Scientist: The target is the Bacterial toxin 34 domain-containing protein from Oscillatoriales: MPSPGNQADTEIVAQAHALIQAGQAPTMRDALKILMQEAKRNRDMERQQRIKATQKAKDCRRSRQSHDKK

The starting antibody Fv, numbered sequentially along each chain, is: VH: EVQLVESGPALVKPTQTLTLTCSFSGFSVSDPRVRLSWIRQPPGKALEWLALISLGTSSNYITYSSSLKTRLTISKDTSKSQVVLTMTNMDPVDTATYYCARELFIDDLDVLLVDLWGRGTLVTVSS VL: QPVLTQPPSASGTPGQRVTISCSGSSSNIGDYGVSWYQQVPGTAPKLLIYGNSNRPSGVPDRFSGSKSATSASLAISGLQSEDEADYYCAAEDDDTGLIEVFGGGTKLTVL

Structure prediction before any mutation:
């Protein structure tokens, strides 16, 4: 069943996973930040928007909250 | 007990390289959301973020302040529970209290926050 | 020019409500959660608010935070003399690529 709204960009997700596999980022969030910095250096506005949409996708950002327990 | 302790010289001369060490203890580094950063504050002035490094052993995620990136190097030695900041070509305007800080990323809130600060170490740059 | 703009000072009398603003843009406050830090003179900062409106354990509920579009606000109700401090907002910023940007700080004086 397709998800409405912020669908994950397959190319961006694959590139972020490659950064994690290479040890350049510990999480998807960090990997997407690296890709965003590269896109900004290249002034690639379409790629920046694709990365931002991927950052907003639920499955790519999910992590367990720990701070409030204290 | 959770601690961050900064160490390094109190006085450096212009053009010298500053090396600061943050010794951390009392918390797990296995959580990939946990980072350690350096933040400075010139006397009577605002906080300025400098650099961040992930603490986990499986990655070396590093980010620098864009304005200072050519002068900064951050590294870690997890076997010693230490993070080291090196800043080259010191100038009197770099006089500040330098803080080691623990930062956490919380996905659901889309926020990076500093939940633990060291006491800071004053570094004076003067001839 | 600071990425996040705060008034340089604010004041109030005990018992009053004071607000401190933090003005940003769509590249920071518009997209990312805001944190607030309190720094009592001579001490390290401490976390006061995170994720726009959440208080960590040990922070009194008279401190509250909010965000609207690209601006954030810290409110202190029932102002007390120990609230005299510097207050900083912080957020991530996409345009500068800074993982964390602090506002210029607001010195709160309790009269």
């Amino acid at each position: 069943m397709p998800s409405p709204g912020n669908q994950a960009d397959t190319e961006i997700v694959a590139q972020a996973h490659a950064l994690i596999q290479a040890g350049q980022a510990p999480t998807m969030r960090d990997a997407l930040k690296i890709l965003m910095q590269e896109a900004k250096r290249n002034r690639d506005m379409e790629r920046q928007q694709r990365i931002k949409a991927t950052q907003k996708a639920k499955d790519c950002r999910r992590s367990r909250q720990s701070h409030d327990k204290k | 007990e959770v601690q961050l302790v900064e160490s390094g010289p109190a006085l450096v001369k212009p053009t010298q390289t500053l090396t600061l060490t943050c010794s951390f203890s009392g918390f797990s580094v296995s959580d990939p959301r946990v980072r350690l950063s350096w933040i400075r504050q010139p006397p009577g002035k605002a906080l300025e973020w400098l650099a961040l490094i992930s603490l986990g052993t499986s990655s070396n995620y590093i980010t620098y302040s864009s304005s200072l990136k050519t002068r900064l190097t951050i590294s870690k030695d997890t076997s010693k529970s230490q993070v080291v900041l090196t800043m080259t070509n010191m100038d009197p305007v770099d006089t500040a209290t330098y803080y080691c800080a623990r930062e956490l990323f919380i996905d659901d809130l889309d926020v990076l926050l500093v939940d633990l600060w060291g006491r800071g170490t004053l570094v004076t740059v003067s001839s | 020019q600071p990425v996040l703009t705060q008034p340089p000072s604010a004041s109030g009398t005990p018992g009053q409500r004071v607000t401190i603003s933090c003005s940003g843009s769509s590249s920071n406050i518009g997209d990312y959660g805001v944190s607030w830090y309190q720094q009592v003179p001579g001490t390290a900062p401490k976390l006061l608010i995170y994720g726009n409106s959440n208080r960590p354990s040990g922070v009194p509920d008279r401190f509250s935070g909010s965000k609207s579009a690209t601006s954030a606000s810290l409110a202190i109700s029932g102002l007390q003399s120990e609230d005299e401090a510097d207050y900083y907002c912080a957020a991530e910023d996409d345009d500068t690529g800074l993982i964390e940007v602090f506002g210029g700080g607001t010195k709160l004086t309790v009269l």

Colleague: None of these binders has been made or assayed, so every structure and binding effect is a prediction.

Scientist: What does the first step, VH p.Ile106Phe + p.Asp107Ser, do?

Colleague: The predicted effect is negative. In CDR-H3, Ile106 has no lasting target contact, while Asp107 rests against target Arg62. The variant cannot be placed reliably, so its contacts are unknown, but removing an acid beside an arginine may cost electrostatic attraction.

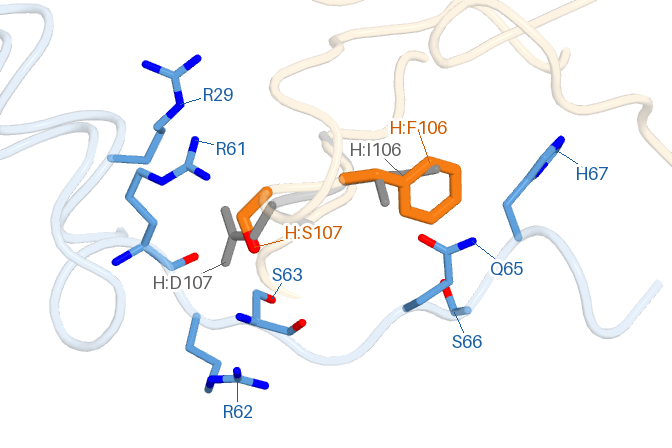
VH p.Ile106Phe + p.Asp107Ser overlaid on the earlier pose near target Arg61 and Arg62, with old side chains gray, new ones orange and target residues blue. These views use one predicted model apiece and draw its polar contacts as dashes; some don't hold up in repeat predictions, and the text doesn't count them.

Scientist: And VH p.Arg35Gln + p.Ser54Gly?

Colleague: That is expected to be a weaker binder. VH Arg35 forms a salt bridge with target Asp30, and VH Ser54 only grazes target Pro26. No dependable pose emerges afterward. Neutral glutamine cannot replace the charge pair, a plausible cause, though glycine may also loosen CDR-H2.

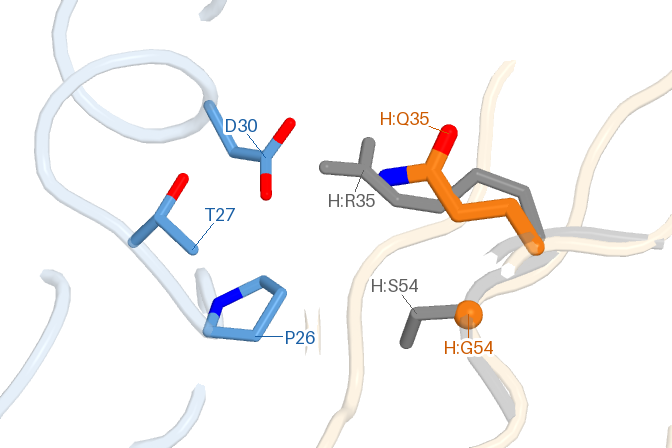
VH p.Arg35Gln + p.Ser54Gly overlaid on the earlier pose, with target Pro26, Thr27 and Asp30.

Scientist: How about VL p.Tyr32Trp + p.Gly97Phe?

Colleague: The predicted effect is positive, making this the best design so far. VL position 32 trades a hydrogen bond to target Lys33 for packing against it. VL Gly97 hardly reaches target Gln37, whereas phenylalanine lies against both Gln37 and Lys40. The rings probably bury the carbon stretches of these long helical side chains, though neither mutation can be credited alone.

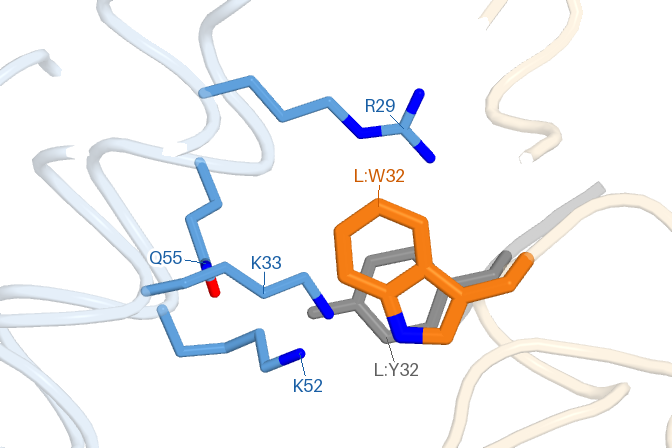
VL p.Tyr32Trp with target Arg29, Lys33, Lys52 and Gln55.

Scientist: On that background, what comes of VH p.Ser54Thr + VL p.Asp31Lys?

Colleague: A much weaker binder is expected. VH Ser54 is marginal at target Pro26, but VL Asp31 makes a salt bridge with target Lys52. The variant has no trustworthy placement; I suspect that setting one lysine against another turns attraction into repulsion.

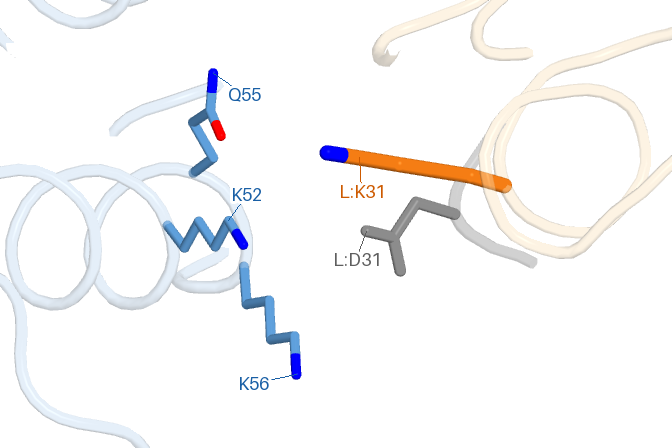
VL p.Asp31Lys with target Lys52, Gln55 and Lys56.

Scientist: What about VH p.Pro32Ala + p.Ser59Asp?

Colleague: Its predicted effect is negative. VH Pro32 covers target Pro26 and Thr27, and VH Ser59 meets target Gly23 and Pro26. Each replacement keeps only Pro26, suggesting a less complete fit around this target loop.

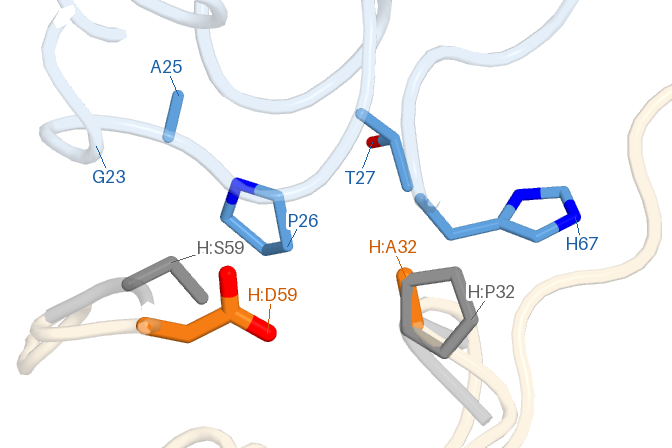
VH p.Pro32Ala + p.Ser59Asp with target Gly23, Pro26 and Thr27.

Scientist: How does VH p.Tyr61Gly + VL p.Phe97Leu fare?

Colleague: The predicted effect is strongly negative. VH Tyr61 spans target Pro26, Asp30 and Ile34, while VL Phe97 covers target Gln37 and Lys40. With both rings gone, no convincing complex forms in the model. Glycine has no side chain to fill the tyrosine's space, which may be the greater loss.

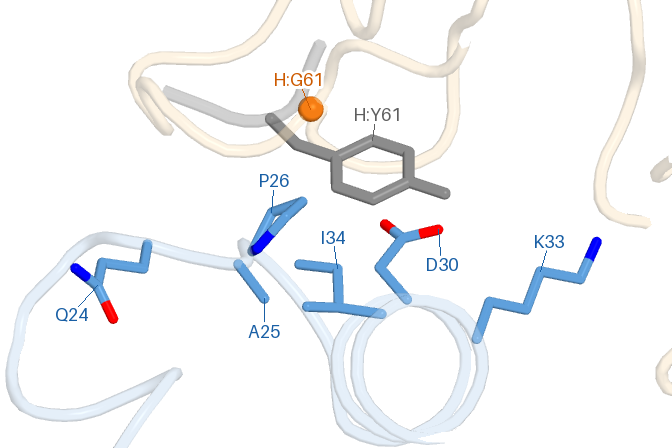
VH p.Tyr61Gly with target Pro26, Asp30 and Ile34.

Scientist: And VH p.Ile106Trp + p.Asp108Trp + VL p.Trp32Gln?

Colleague: This is expected to be a far weaker binder. Beforehand, VH Ile106 has no steady partner, VH Asp108 pairs with target Arg62, and VL Trp32 leans on target Lys33. The new arrangement is unresolved. Lost charge, lost packing and two bulky rings crowding CDR-H3 could all contribute.

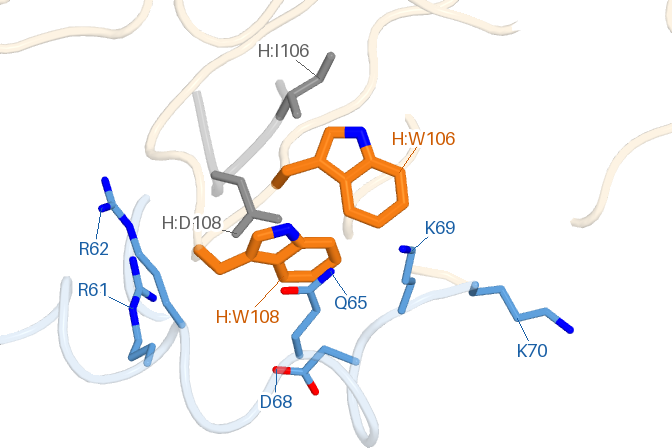
VH p.Ile106Trp + p.Asp108Trp with target Arg61, Arg62 and Gln65.

Scientist: What happens with VH p.Phe105Asp + p.Leu112Glu?

Colleague: A much stronger binder is expected, and both mutations carry forward. VH Phe105 simply lies against target Thr27 and Arg29. Aspartate hydrogen-bonds to Thr27 and adds a salt bridge to its packing on Arg29, apparently outweighing the like charge of nearby target Asp30. VH Glu112, like the leucine, only brushes Arg29.

Elsewhere, VH Asp107 gains contacts with target Arg29 and Lys58, while VH Pro32 leaves Thr27, and VL Asp94 and Asp95 lose bridges to target Lys33 and Lys40. A more acidic CDR-H3 seems to suit this basic surface, but the gain belongs to the pair.

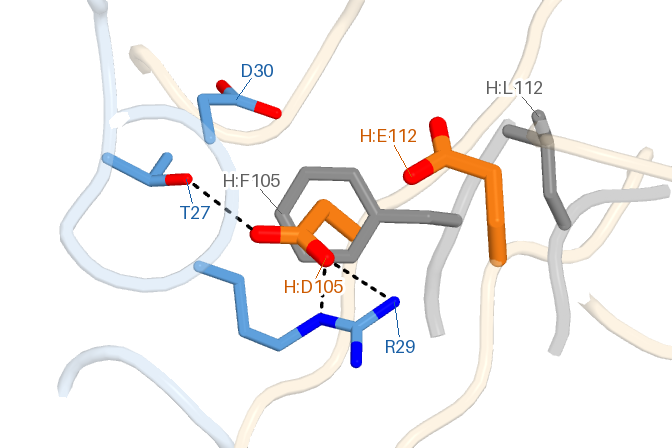
VH p.Phe105Asp + p.Leu112Glu with target Thr27, Arg29 and Asp30.

Scientist: Where does VH p.Ser59Pro + VL p.Ile99Tyr lead?

Colleague: To a negative predicted effect. VL Ile99 scarcely meets target Lys33, whereas tyrosine packs there and hydrogen-bonds to target Asp30, and other contacts appear too. However, VH position 59 moves from target Pro26 to Gly23, and VH Asn60 loses its backbone hydrogen bond with Gly23. Proline's rigidity may distort CDR-H2 enough to outweigh the additions.

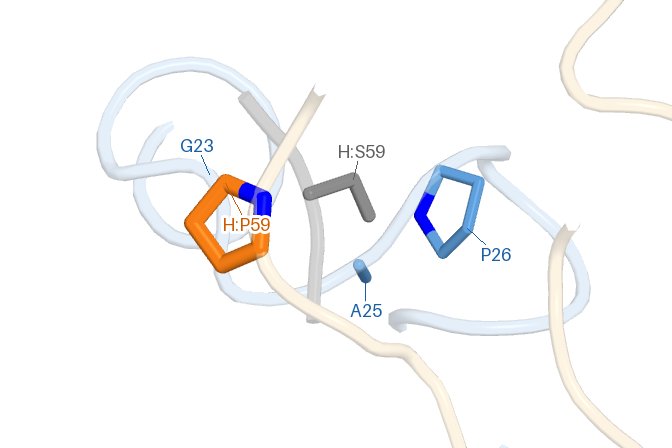
VH p.Ser59Pro with target Gly23, Ala25 and Pro26.

Scientist: What of VH p.Leu104Ile + VL p.Glu92Asp?

Colleague: The predicted effect is large and negative. VH Leu104 makes no persistent target contact, but VL Glu92 bridges both target Arg29 and Lys33. The variant lacks a credible pose. Aspartate, one carbon shorter, may not reach both partners, or the branching of isoleucine may disturb CDR-H3.

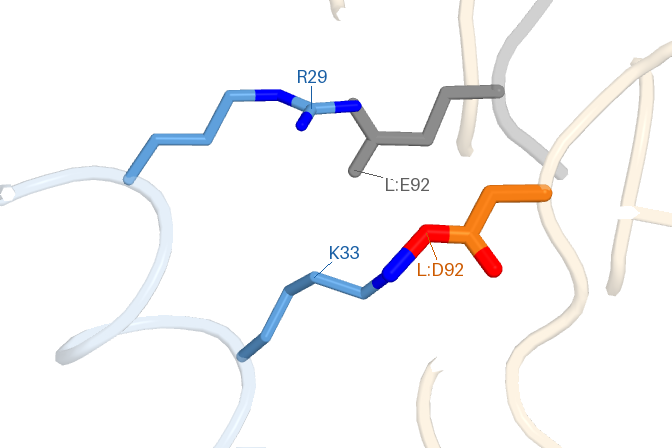
VL p.Glu92Asp with target Arg29 and Lys33.

Scientist: And the step with VH p.Asp107Glu + p.Asp108Glu + VL p.Asp94Glu?

Colleague: It is expected to be a stronger binder and becomes the best design so far. VH Glu107 keeps the packing on target Arg29 and the backbone hydrogen bond to Lys58, but bridges to Arg62 instead of Lys58 and Arg61. VH position 108 stays peripheral. VL Glu94 retains its bonds to target Lys40 and Lys52 and adds packing on Lys52, while VH Pro32 regains target Thr27. Extra reach at the same charge may be what helps.

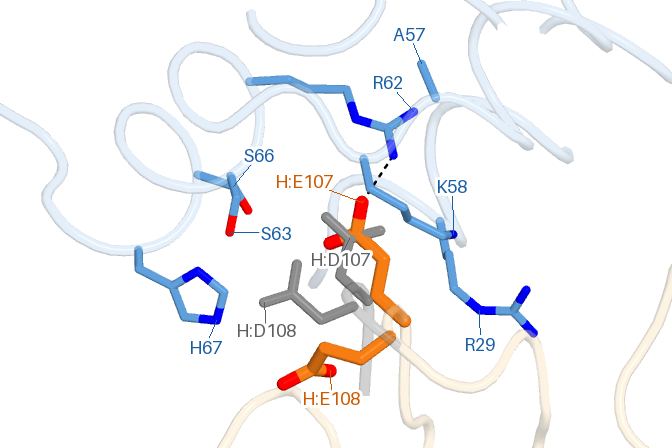
VH p.Asp107Glu + p.Asp108Glu with target Arg29, Lys58 and Arg62.

Scientist: What does VL p.Asp31Asn + p.Glu94Asp give?

Colleague: A weaker predicted binder. VL Asn31 keeps the backbone hydrogen bond to target Lys56 but gives up the salt bridge and packing with Lys52. VL Asp94 still bridges to Lys52 but no longer packs against it. A looser hold on that lysine probably matters, although VH Glu107 and Glu112 also lose bonds to target Lys58 and Lys33.

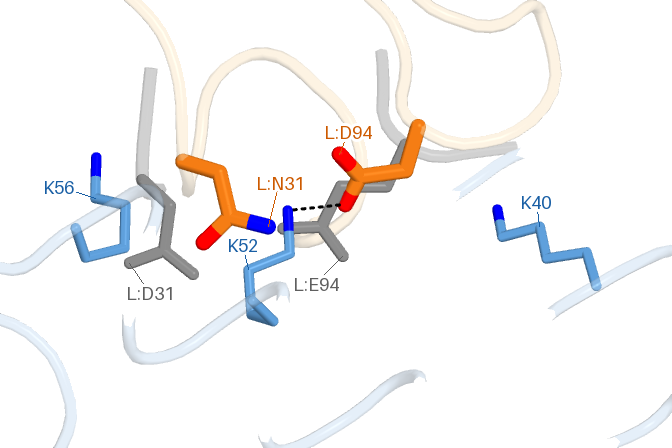
VL p.Asp31Asn + p.Glu94Asp with target Lys40, Lys52 and Lys56.

Scientist: How about VH p.Val111Leu + VL p.Phe97Leu?

Colleague: Here the predicted effect is negative. Local contacts don't explain it: VH position 111 still skims target Arg29, and VL Leu97 still covers target Gln37 and Lys40. Farther off, VH Pro32, Glu107 and Glu112 each lose a contact. Since a pose survives with Leu97, the earlier large drop may owe more to removing VH Tyr61.

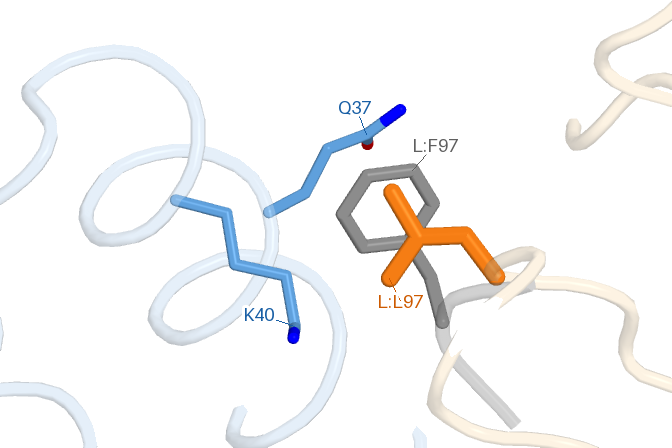
VL p.Phe97Leu with target Gln37 and Lys40.

Scientist: What follows from VH p.Arg35Tyr + VL p.Leu98Gly?

Colleague: A far weaker binder is expected. Tyrosine cannot reproduce the salt bridge from VH Arg35 to target Asp30, and glycine removes the VL side chain resting on target Lys33. No binding mode is well supported. Both replacements of Arg35 accompany a decline, hinting that its charge matters, though neither comes alone.

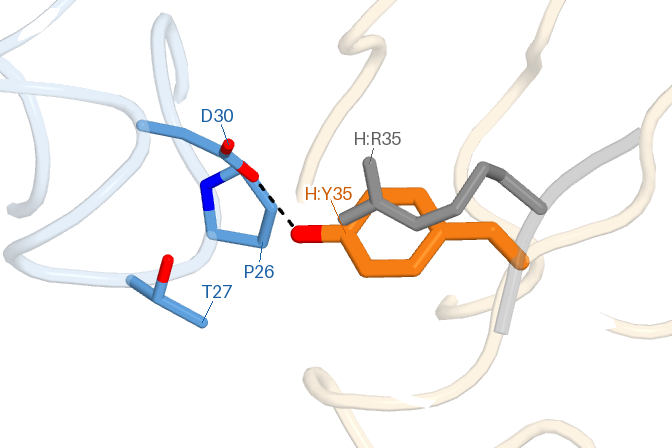
VH p.Arg35Tyr with target Pro26, Thr27 and Asp30.

Scientist: And VH p.Ser54Met + p.Tyr61His?

Colleague: The predicted effect is sharply negative. VH position 54 goes from grazing target Pro26 to packing on Asp30, but VH His61 keeps only target Ile34, losing Pro26 and Asp30. The pose shifts, and the contacts of VH Ser59 and Asn60 with target Gly23 disappear. Methionine may crowd the site, or the smaller ring may fail to anchor it.

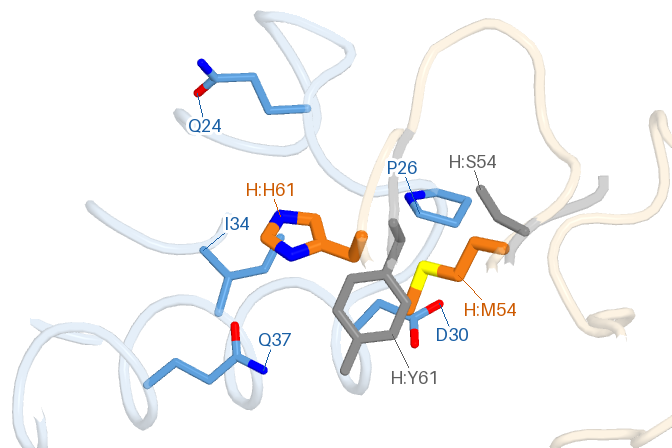
VH p.Ser54Met + p.Tyr61His with target Pro26, Asp30 and Ile34, the old binder overlaid on the new pose.

Scientist: How does VH p.Ser59Lys + p.Asp110His turn out?

Colleague: It is expected to be a weaker binder. VH Asp110 bridges target Lys56 and Lys58; histidine instead packs on Lys56 and Asp59 and hydrogen-bonds to the latter, probably a poor exchange. VH Lys59 keeps target Gly23 but loses Pro26, and the backbone bond from VH Asn60 to Gly23 goes too.

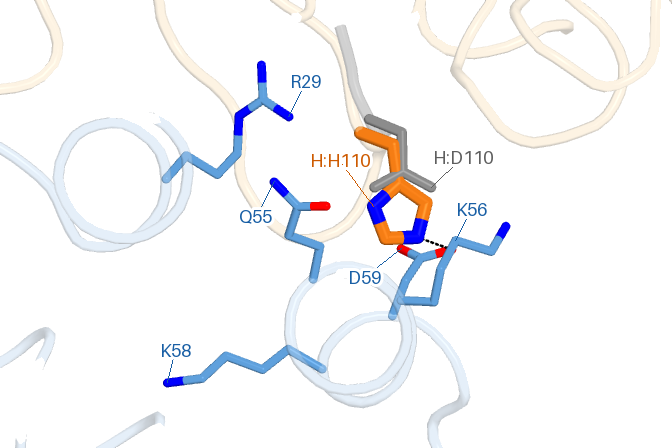
VH p.Asp110His with target Lys56, Lys58 and Asp59.

Scientist: Which design is best overall?

Colleague: The one carrying VH p.Phe105Asp + p.Asp107Glu + p.Asp108Glu + p.Leu112Glu + VL p.Tyr32Trp + p.Asp94Glu + p.Gly97Phe. It is expected to be a much stronger binder than the start, with moderate confidence in its modelled interface. Its sequence is: VH: EVQLVESGPALVKPTQTLTLTCSFSGFSVSDPRVRLSWIRQPPGKALEWLALISLGTSSNYITYSSSLKTRLTISKDTSKSQVVLTMTNMDPVDTATYYCARELDIEELDVELVDLWGRGTLVTVSS VL: QPVLTQPPSASGTPGQRVTISCSGSSSNIGDWGVSWYQQVPGTAPKLLIYGNSNRPSGVPDRFSGSKSATSASLAISGLQSEDEADYYCAAEDEDTFLIEVFGGGTKLTVL

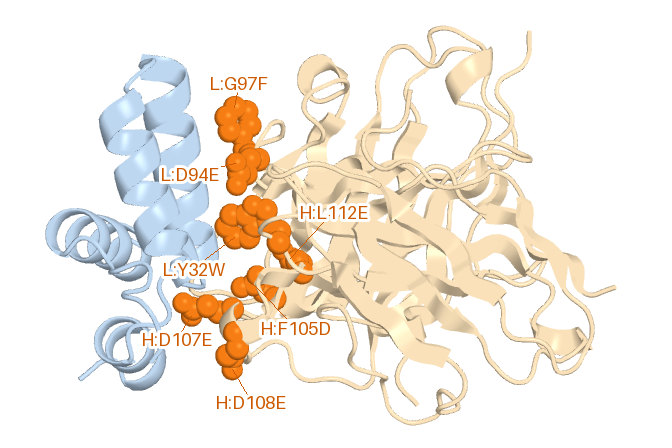
The whole final complex, with the target pale blue, the binder pale orange and side chains that differ from the start as orange spheres.

Scientist: So what does this target want from a binder?

Colleague: The predictions favor acids facing its lysines and arginines. In VH, Asp105 pairs with target Arg29, Glu107 with Arg62, Asp110 with Lys56 and Lys58, and Glu112 with Lys33. In VL, Asp31 and Glu94 share target Lys52, while Glu92 spans Arg29 and Lys33. Target Asp30 takes the opposite charge, from VH Arg35.

They also favor large packing side chains: VH Tyr61 across target Pro26, Asp30 and Ile34, VL Phe97 on Gln37 and Lys40, VL Leu98 on Lys33, and VL Trp32, which ends up on Gln55 and Lys56. Around the target loop from Gly23 to Thr27, they prefer compact VH Pro32 and Ser59, with the backbone bond of VH Asn60 intact.

Because the mutations come in groups, single-position rules are inferences. Still, the predictions argue against neutralizing or reversing paired charges, shortening VL Glu92 or Glu94, shrinking those aromatic side chains, or gaining contacts at the expense of the CDR-H2 fit.